# Designing a minibinder against protease synthase and sporulation negative regulatory protein PAI 1

Target sequence: MSEPVIRPARPDDAAALAVLGRQTFIDTFVTGFGIPYPTADLTMFLDASFNAEAITKKLAEPGAAWWVAEREGELLAFANAGPNTLPHPDGRASHAELRRLYVGKQAQGLGLGTKLLKISLDWMEAHSDGPLWIGVWSGNLKAQKLYAAYGFEKAGEYQYPVGAWMDDEFILRRG

Starting binder sequence: DLEEELEELGEELLDEFVERAEEDEDNQSRYFPYYANRLRRERRRYPDYAEYFTRMQRRLFRIAVKKFGLFSHRVIFV

Computed backbone of the complex, before any changes:
């Protein structure tokens, strides 16, 4: 089996990214963590967040960066970083935020998450004029432990909406 | 009329969110929790109108995502 290749995302990745992002969200939060989103809330969130048009716009966002891991034409994982959007009182749009780090279920165990995290953090350090920021679901202890190993500490909390549903998130800060 | 008053309140809260978010691009994500929490508080206060406030919370979310590009990010790592 060939080794996955990590590269910057391209505009023509948008449809594949939407499919991968949608399925990875479901596999992680619905199947894995078992969050009982009402169907109407989950559906509207997924349809609004993971479609080719929405991803195309996000890929074109000034000051943001995207990377994909692909193997033999298939996208296996992706990461996205850009200007901070987290509502911490010390946070500014000129700071950098890790926005997404998604590894497809079938691609887990290949070290892709760590590789994408390192690339994203290097980019964020080069583009932030202050701290680095991550928002993470409060129940995702494994992810929180990983980010702590890279120097992130809990600095606050916020609520992430999935339609009318609100998930409790932690705001993590490095620097 | 209570129903009419609550409908006016819901529309006003959505209009206020839009106005503030348009005026202050850097703090858009900070305005959303205030209005989302306000709608949840009204939902608890008026349980006979809970479905209406749920629809308003969904409209607020749709505006935040579609018009302002908010909340399309969520970090996952397994």
């Amino acid at each position: 089996m060939s080794e996955p290749v990590i590269r910057p995302a391209r505009p023509d990745d948008a449809a594949a990214l939407a499919v991968l992002g949608r399925q990875t969200f479901i596999d992680t939060f619905v199947t894995g963590f078992g969050i009982p989103y009402p169907t109407a809330d989950l559906t509207m969130f997924l349809d609004a967040s993971f479609n080719a048009e929405a991803i195309t716009k996000k890929l074109a966002e000034p000051g943001a960066a995207w990377w994909v891991a692909e193997r033999e034409g298939e996208l296996l994982a992706f990461a996205n970083a850009g200007p901070n959007t987290l509502p911490h009182p010390d946070g500014r749009a000129s700071h950098a935020e890790l926005r997404r780090l998604y590894v497809g279920k079938q691609a887990q165990g290949l070290g892709l998450g760590t590789k994408l995290l390192k690339i994203s953090l290097d980019w964020m350090e080069a583009h932030s004029d202050g701290p680095l920021w991550i928002g993470v679901w409060s129940g995702n202890l494994k992810a929180q432990k990983l980010y702590a190993a890279y120097g992130f500490e809990k600095a606050g909390e916020y609520q992430y909406p999935v339609g009318a549903w609100m998930d409790d998130e932690f705001i993590l800060r490095r620097g | 009329d209570l129903e009419e008053e609550l409908e006016e309140l819901g529309e006003e809260l959505l209009d206020e969110f839009v106005e503030r978010a348009e005026e202050d691009e850097d703090n858009q994500s900070r305005y959303f929790p205030y209005y989302a929490n306000r709608l949840r508080r009204e939902r608890r206060r008026y349980p006979d109108y809970a479905e209406y406030f749920t629809r308003m919370q969904r409209r607020l979310f749709r505006i935040a995502v579609k018009k302002f590009g908010l909340f399309s990010h969520r970090v996952i790592f397994v």

All structures and binding effects described here are predictions, not measurements.

## Arg30 to Gln

Arg30, in the binder's second helix, lies against target Pro87 and hydrogen-bonds to the His88 backbone. With Gln here, predicted binding is weaker. The binder no longer docks convincingly, perhaps because the shorter side chain cannot reach that loop as well.

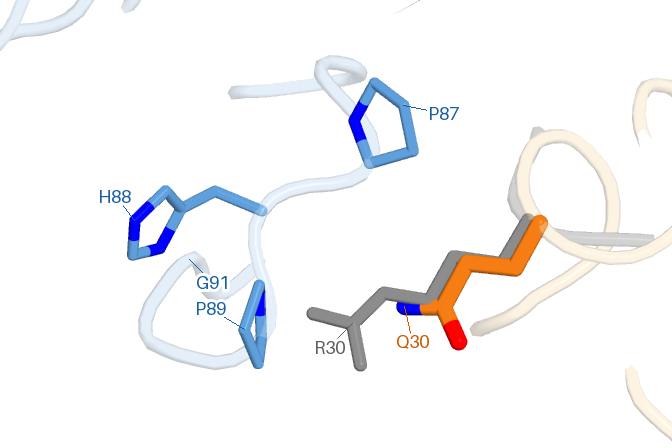
Arg30 to Gln near target Pro87 and His88, with the old side chain gray, the new one orange and target residues blue. Only one of the repeated predictions is pictured each time, with dashes for its possible hydrogen bonds; the text goes by what most predictions agree on, which may be fewer bonds.

## Asp26 to Thr and Arg74 to Leu

Binder Asp26 grazes target Ala93. Arg74, in the binder's tail, sits among target Phe29, Trp137 and Tyr160, hydrogen-bonds to Tyr37 and forms salt bridges with Asp167 and Glu169. The pair weakens predicted binding. Thr26 makes no lasting contact, and Leu74 touches only target Phe25 and Tyr160. The lost salt bridges are the likelier cause.

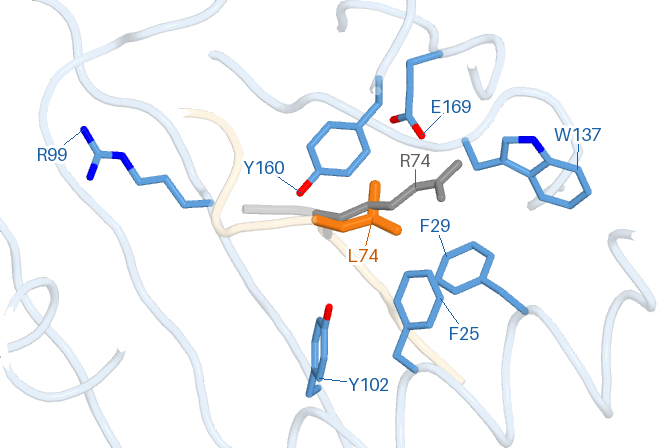
Arg74 to Leu among target Phe25, Phe29, Trp137, Tyr160 and Glu169.

## Val75 to Ala

In the binder's tail, Val75 contacts target Leu98, Arg99, Ile134 and Tyr147, and pairs its backbone with Arg99. Predicted binding is stronger with Ala, and this becomes the parent sequence. The backbone hydrogen bond survives while the side-chain contacts go, so a smaller residue may let the tail settle more easily against the target strand.

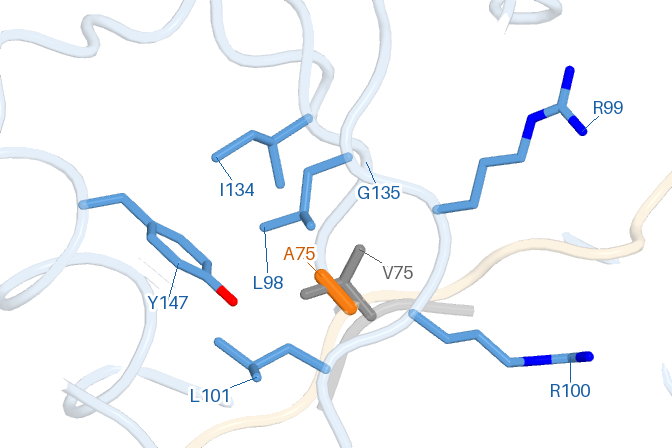
Val75 to Ala beside target Leu98, Arg99, Ile134 and Tyr147.

## Asn37 to Ala

Asn37, in the binder's second helix, only brushes target Gln159. The mutation gives weaker predicted binding and is dropped. Ala37 has no persistent partner, but so small a contact change hardly explains the result.

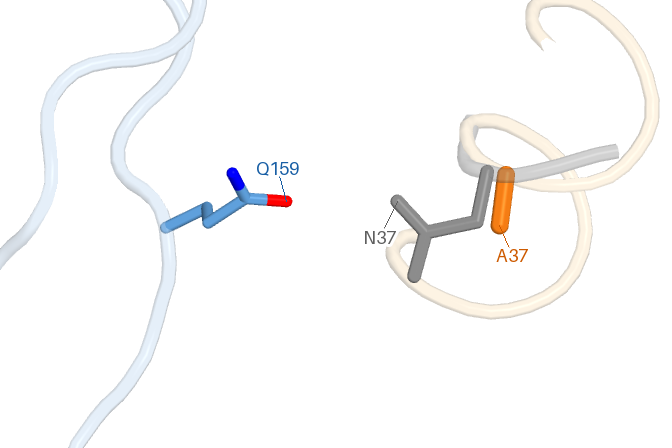
Asn37 to Ala near target Gln159.

## Pro33 to Leu, Ser72 to Asp and Ile76 to Gln

Binder Pro33, in the second helix, has no regular partner. In the tail, the Ser72 backbone bonds to target Arg100, while Ile76 contacts target Thr28, Phe29 and Tyr102 and pairs its backbone with Leu101. Together the mutations strengthen predicted binding, and all enter the parent sequence.

Leu33 reaches target Pro87 and Gln159, Asp72 forms a salt bridge with target Arg100, and Gln76 hydrogen-bonds to target Asn140 and the Trp137 backbone. Removing a helical proline, complementing a charge and adding polar contacts could each help, but their shares cannot be separated.

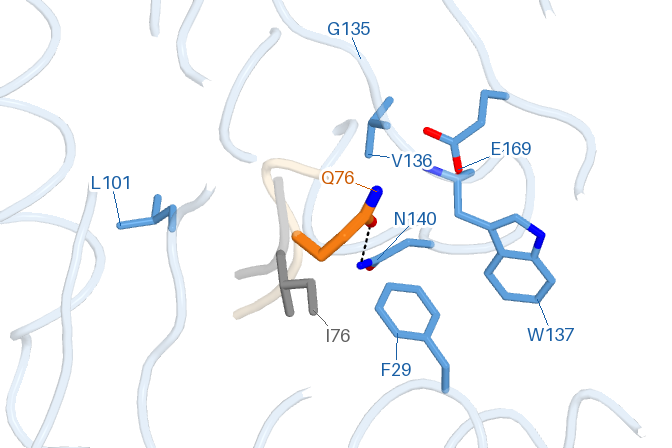
Ile76 to Gln among target Phe29, Val136, Trp137 and Asn140.

## Gln57 to Glu and Phe71 to Tyr

Gln57, in the binder's third helix, touches target Ala164; binder Phe71 rests against target Tyr160 and Pro161. Predicted binding becomes much weaker. Both replacements keep those contacts, although binder Arg40 loses its hydrogen bond to target Gln159 and binder Phe61 leaves target Met44. Burying a new charge or hydroxyl may be costly, but the contacts do not settle it.

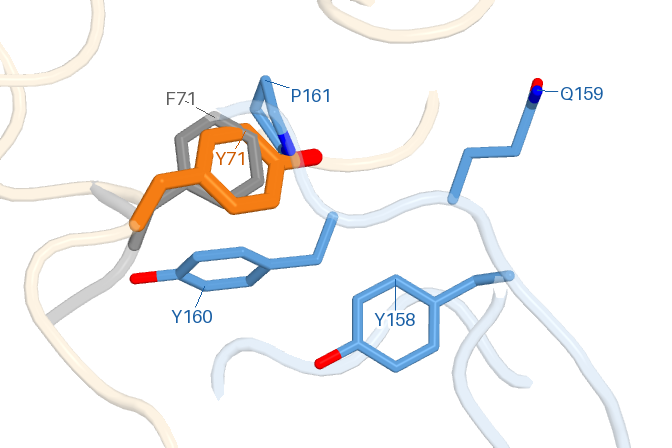
Phe71 to Tyr beside target Tyr160 and Pro161.

## Ser29 to Pro and Arg74 to Glu

Binder Ser29 hydrogen-bonds to the target's Thr85 backbone and touches Pro87, while binder Arg74 occupies its aromatic, acidic pocket. This design is predicted to bind more weakly than the parent sequence. Pro29 only skims target Thr85, and Glu74 faces target Asp167 and Glu169 with the same charge. Repulsion and a proline in the helix are both plausible costs.

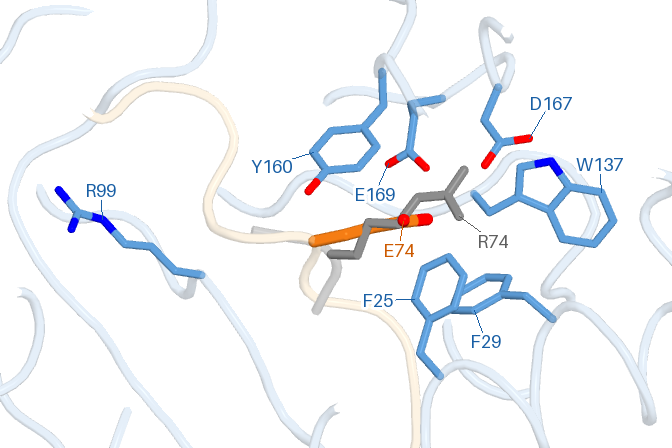
Arg74 to Glu among target Trp137, Tyr160, Asp167 and Glu169.

## Arg30 to Gly, Phe61 to Asn and Asp72 to Ala

Binder Arg30 touches target Pro87, binder Phe61 covers target Met44, Phe45, Pro161 and Gly163, and binder Asp72 pairs with target Arg100. The result is far weaker predicted binding. No reliable docking emerges, probably because a loop contact, a hydrophobic anchor and a salt bridge are removed at once.

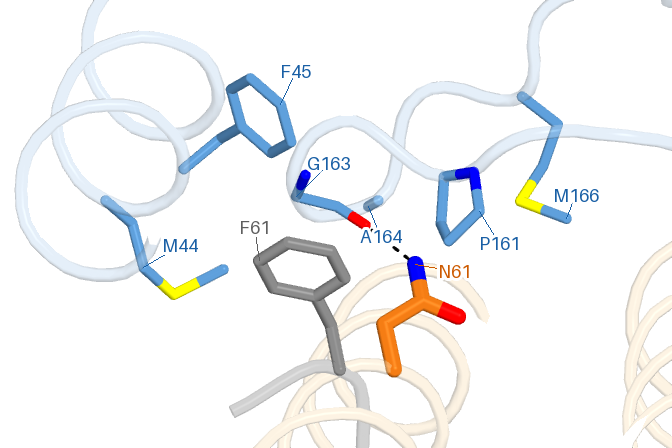
Phe61 to Asn near target Met44, Phe45, Pro161 and Gly163.

## Phe77 to Ser

Near the binder's C-terminus, Phe77 leans on target Leu101 and Val103. Predicted binding is essentially unchanged, and the parent sequence stays. Ser77 makes only a glancing contact with target Leu101, suggesting that the ring contributes little.

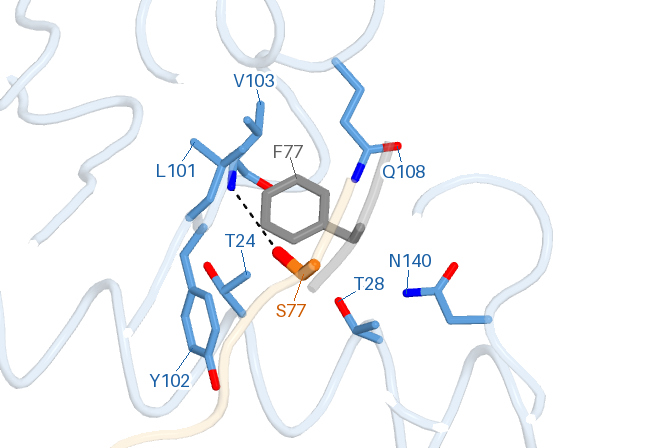
Phe77 to Ser near target Leu101 and Val103.

## Arg74 to Glu

Binder Arg74, salt-bridged to target Asp167 and Glu169, now changes on its own. Predicted binding weakens. Glu74 keeps the backbone bond to target Arg99 and contact with Tyr160, but loses the salt bridges and the Tyr37 hydrogen bond. As with Leu, the pocket appears to miss a long, positive side chain.

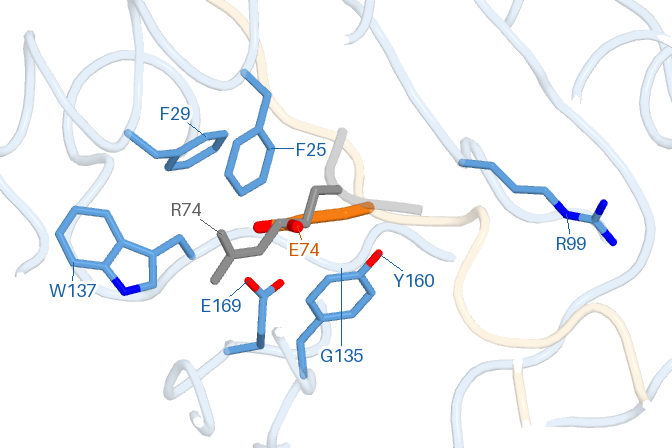
Arg74 to Glu with target Phe29, Arg99, Trp137, Tyr160 and Glu169.

## Arg40 to Ile and Ala75 to Lys

Binder Arg40 hydrogen-bonds to target Gln159 and touches Met166. Binder Ala75 sits against target Leu98, its backbone bonded to Arg99, Gly135 and Tyr147. These mutations make predicted binding much weaker.

Ile40 keeps only the Met166 contact. Lys75 gives up its backbone pairing and reaches target Asp167 and Glu169, the usual partners of binder Arg74. This suggests that a large residue displaces the tail, although the lost Arg40 bond may also matter.

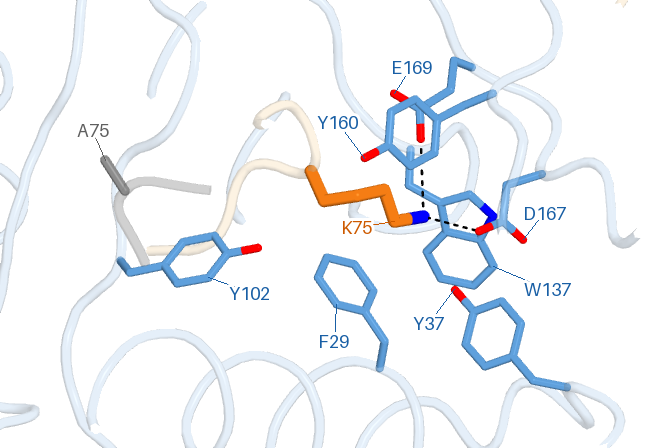
Ala75 to Lys near target Tyr160, Asp167 and Glu169, with the old binder laid onto the new pose.

## Phe32 to Ile, Arg58 to His and Phe77 to Ile

Binder Phe32 contacts target Pro161, binder Arg58 pairs with target Asp41 and touches Met44, and binder Phe77 meets target Leu101 and Val103. Predicted binding is far weaker, and the binder's placement becomes uncertain. Since position 77 tolerates Ser, suspicion falls more on the two helix mutations.

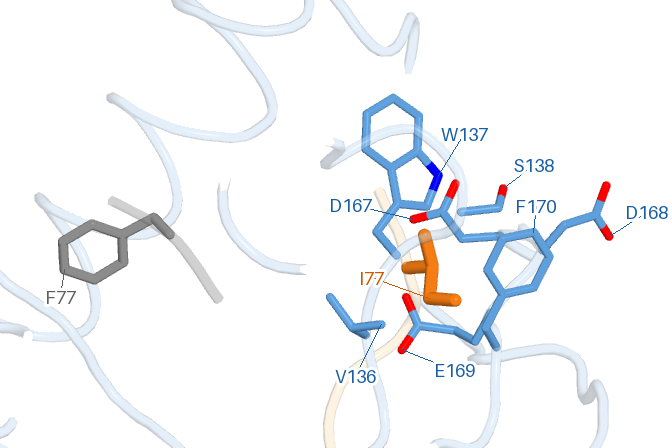
Phe77 to Ile near target Val136, Trp137 and Glu169, with the variant laid onto the earlier design's pose.

## Ser29 to Ile

Binder Ser29 offers a hydrogen bond to the target's Thr85 backbone and lies beside Pro87. Ile yields stronger predicted binding and joins the parent sequence. It gives up the bond but fits against both residues, so nonpolar contact seems worth more on this loop.

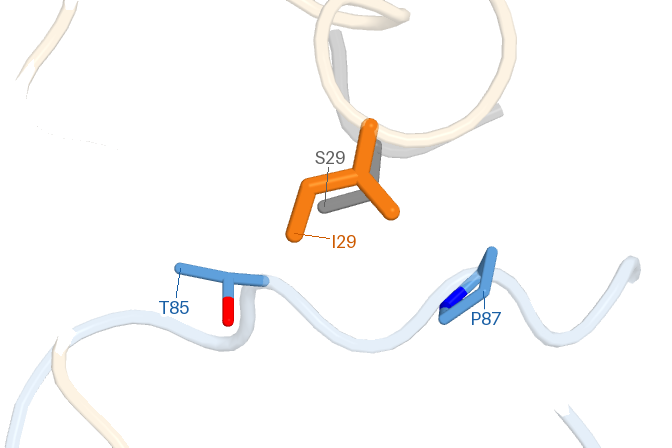
Ser29 to Ile beside target Thr85 and Pro87.

## Arg62 to Leu and His73 to Gly

Arg62, in the binder's third helix, touches target Met44. Binder His73 hydrogen-bonds to target Thr85 and Tyr158 and contacts Leu86, Glu97, Arg99 and Tyr160. Predicted binding is stronger, and both mutations are carried forward.

Leu62 stays against target Met44, a good nonpolar match. Gly73 keeps only its backbone bond to target Tyr160, while binder Asp72 and Gln76 gain hydrogen bonds to target Asn80 and Asn140. Glycine may ease the tail's fit, though either mutation could drive the gain.

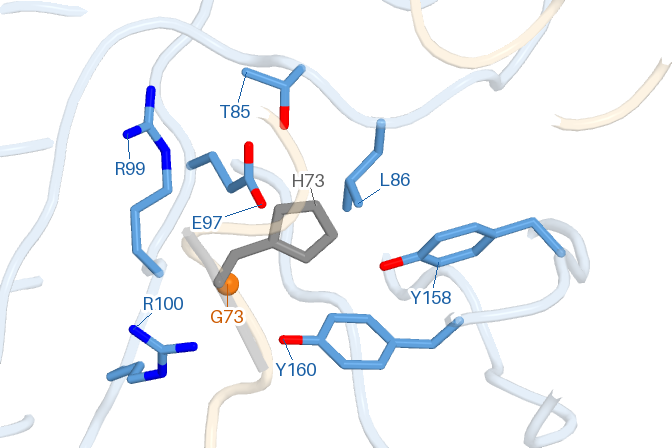
His73 to Gly among target Thr85, Leu86, Glu97, Arg99, Tyr158 and Tyr160.

## Arg20 to Ala, Ala36 to Gln and Phe77 to Asn

Binder Arg20 has no stable target contact, binder Ala36 grazes target Met166, and binder Phe77 now lies against target Gly113 and Leu146. Predicted binding stays about level, and none is kept. Ala20 remains uninvolved, Gln36 brushes target Gly163 and Met166, and Asn77 bonds to the target's Ala143 backbone. Bonds from binder Arg40 and Gln76 disappear, so gains and losses may cancel.

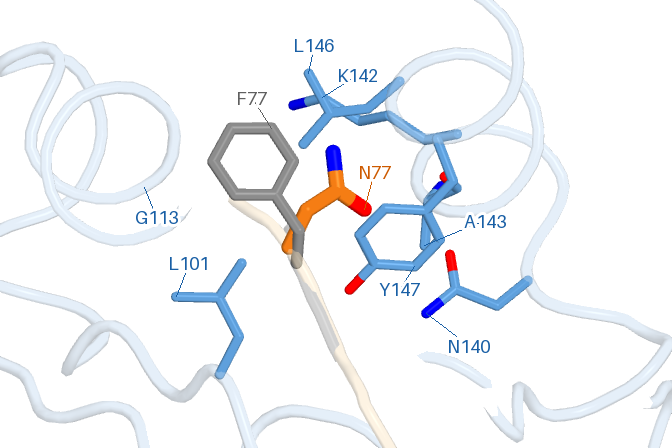
Phe77 to Asn near target Gly113, Lys142, Ala143 and Leu146.

## Gly73 to Glu

Binder Gly73 holds target Tyr160 through its backbone alone. With Glu, predicted binding is weaker. The side chain recovers several contacts that His made, including the bond to target Tyr158, but sits close to acidic target Glu97, and binder Gln76 loses its bond to target Asn140. Repulsion or crowding probably outweighs the added contacts.

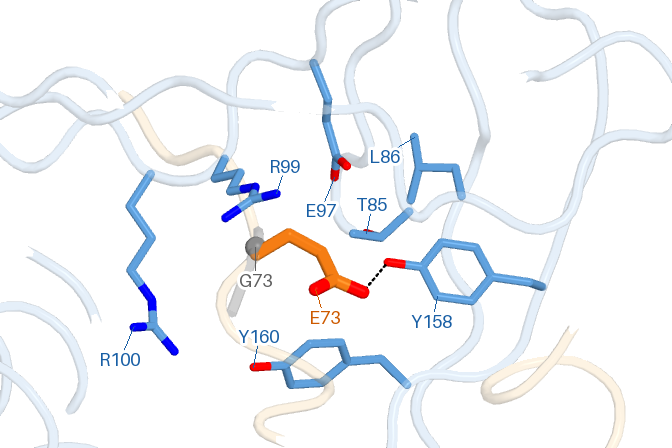
Gly73 to Glu among target Leu86, Glu97, Arg99, Tyr158 and Tyr160.

## Glu3 to Arg

Glu3, in the binder's first helix, has no consistent target contact. Reversing its charge makes no real difference to predicted binding, and the parent sequence stands. Arg3 likewise finds no partner.

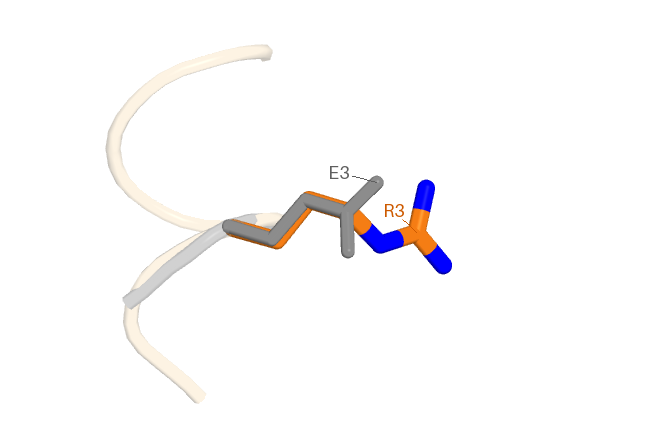
Glu3 to Arg, with no target residue close enough to be drawn.

## The final design

The best design carries Ile29, Leu33, Leu62, Asp72, Gly73, Ala75 and Gln76. Its predicted binding is much stronger than that of the starting binder, and its interface is modelled with confidence.

Final sequence: DLEEELEELGEELLDEFVERAEEDEDNQIRYFLYYANRLRRERRRYPDYAEYFTRMQRRLFLIAVKKFGLFDGRAQFV

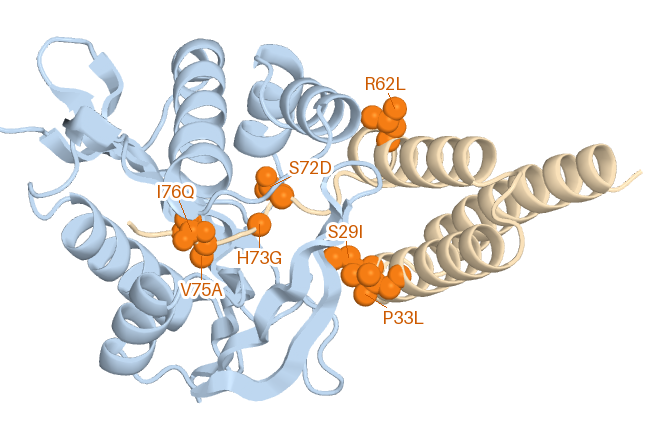
The final complex, with the target pale blue, the binder pale orange and side chains that differ from the start as orange spheres.

## What this target wants

The predictions favor a binder tail whose backbone bonds to target Arg99, Gly135 and Tyr160. Along it, they favor Arg74 reaching target Asp167 and Glu169, flanked by small residues, Gly73 and Ala75. Asp72 near target Arg99 and Arg100, and Gln76 near target Asn140, also fit, though their benefit is seen only in combination. Position 77 tolerates polar replacements.

On the binder's helices, the models favor Ile29 and Arg30 against the target's Pro87 loop. Designs that keep Phe32 by target Pro161, Phe61 by target Met44 and Phe45, and Arg40 and Arg58 with their polar partners also fare better, although none of these is tested alone.

The predictions argue against Glu at 73 or 74, bulk at 75, shortening Arg30, and combining Glu57 with Tyr71. Extra contacts alone do not ensure stronger predicted binding.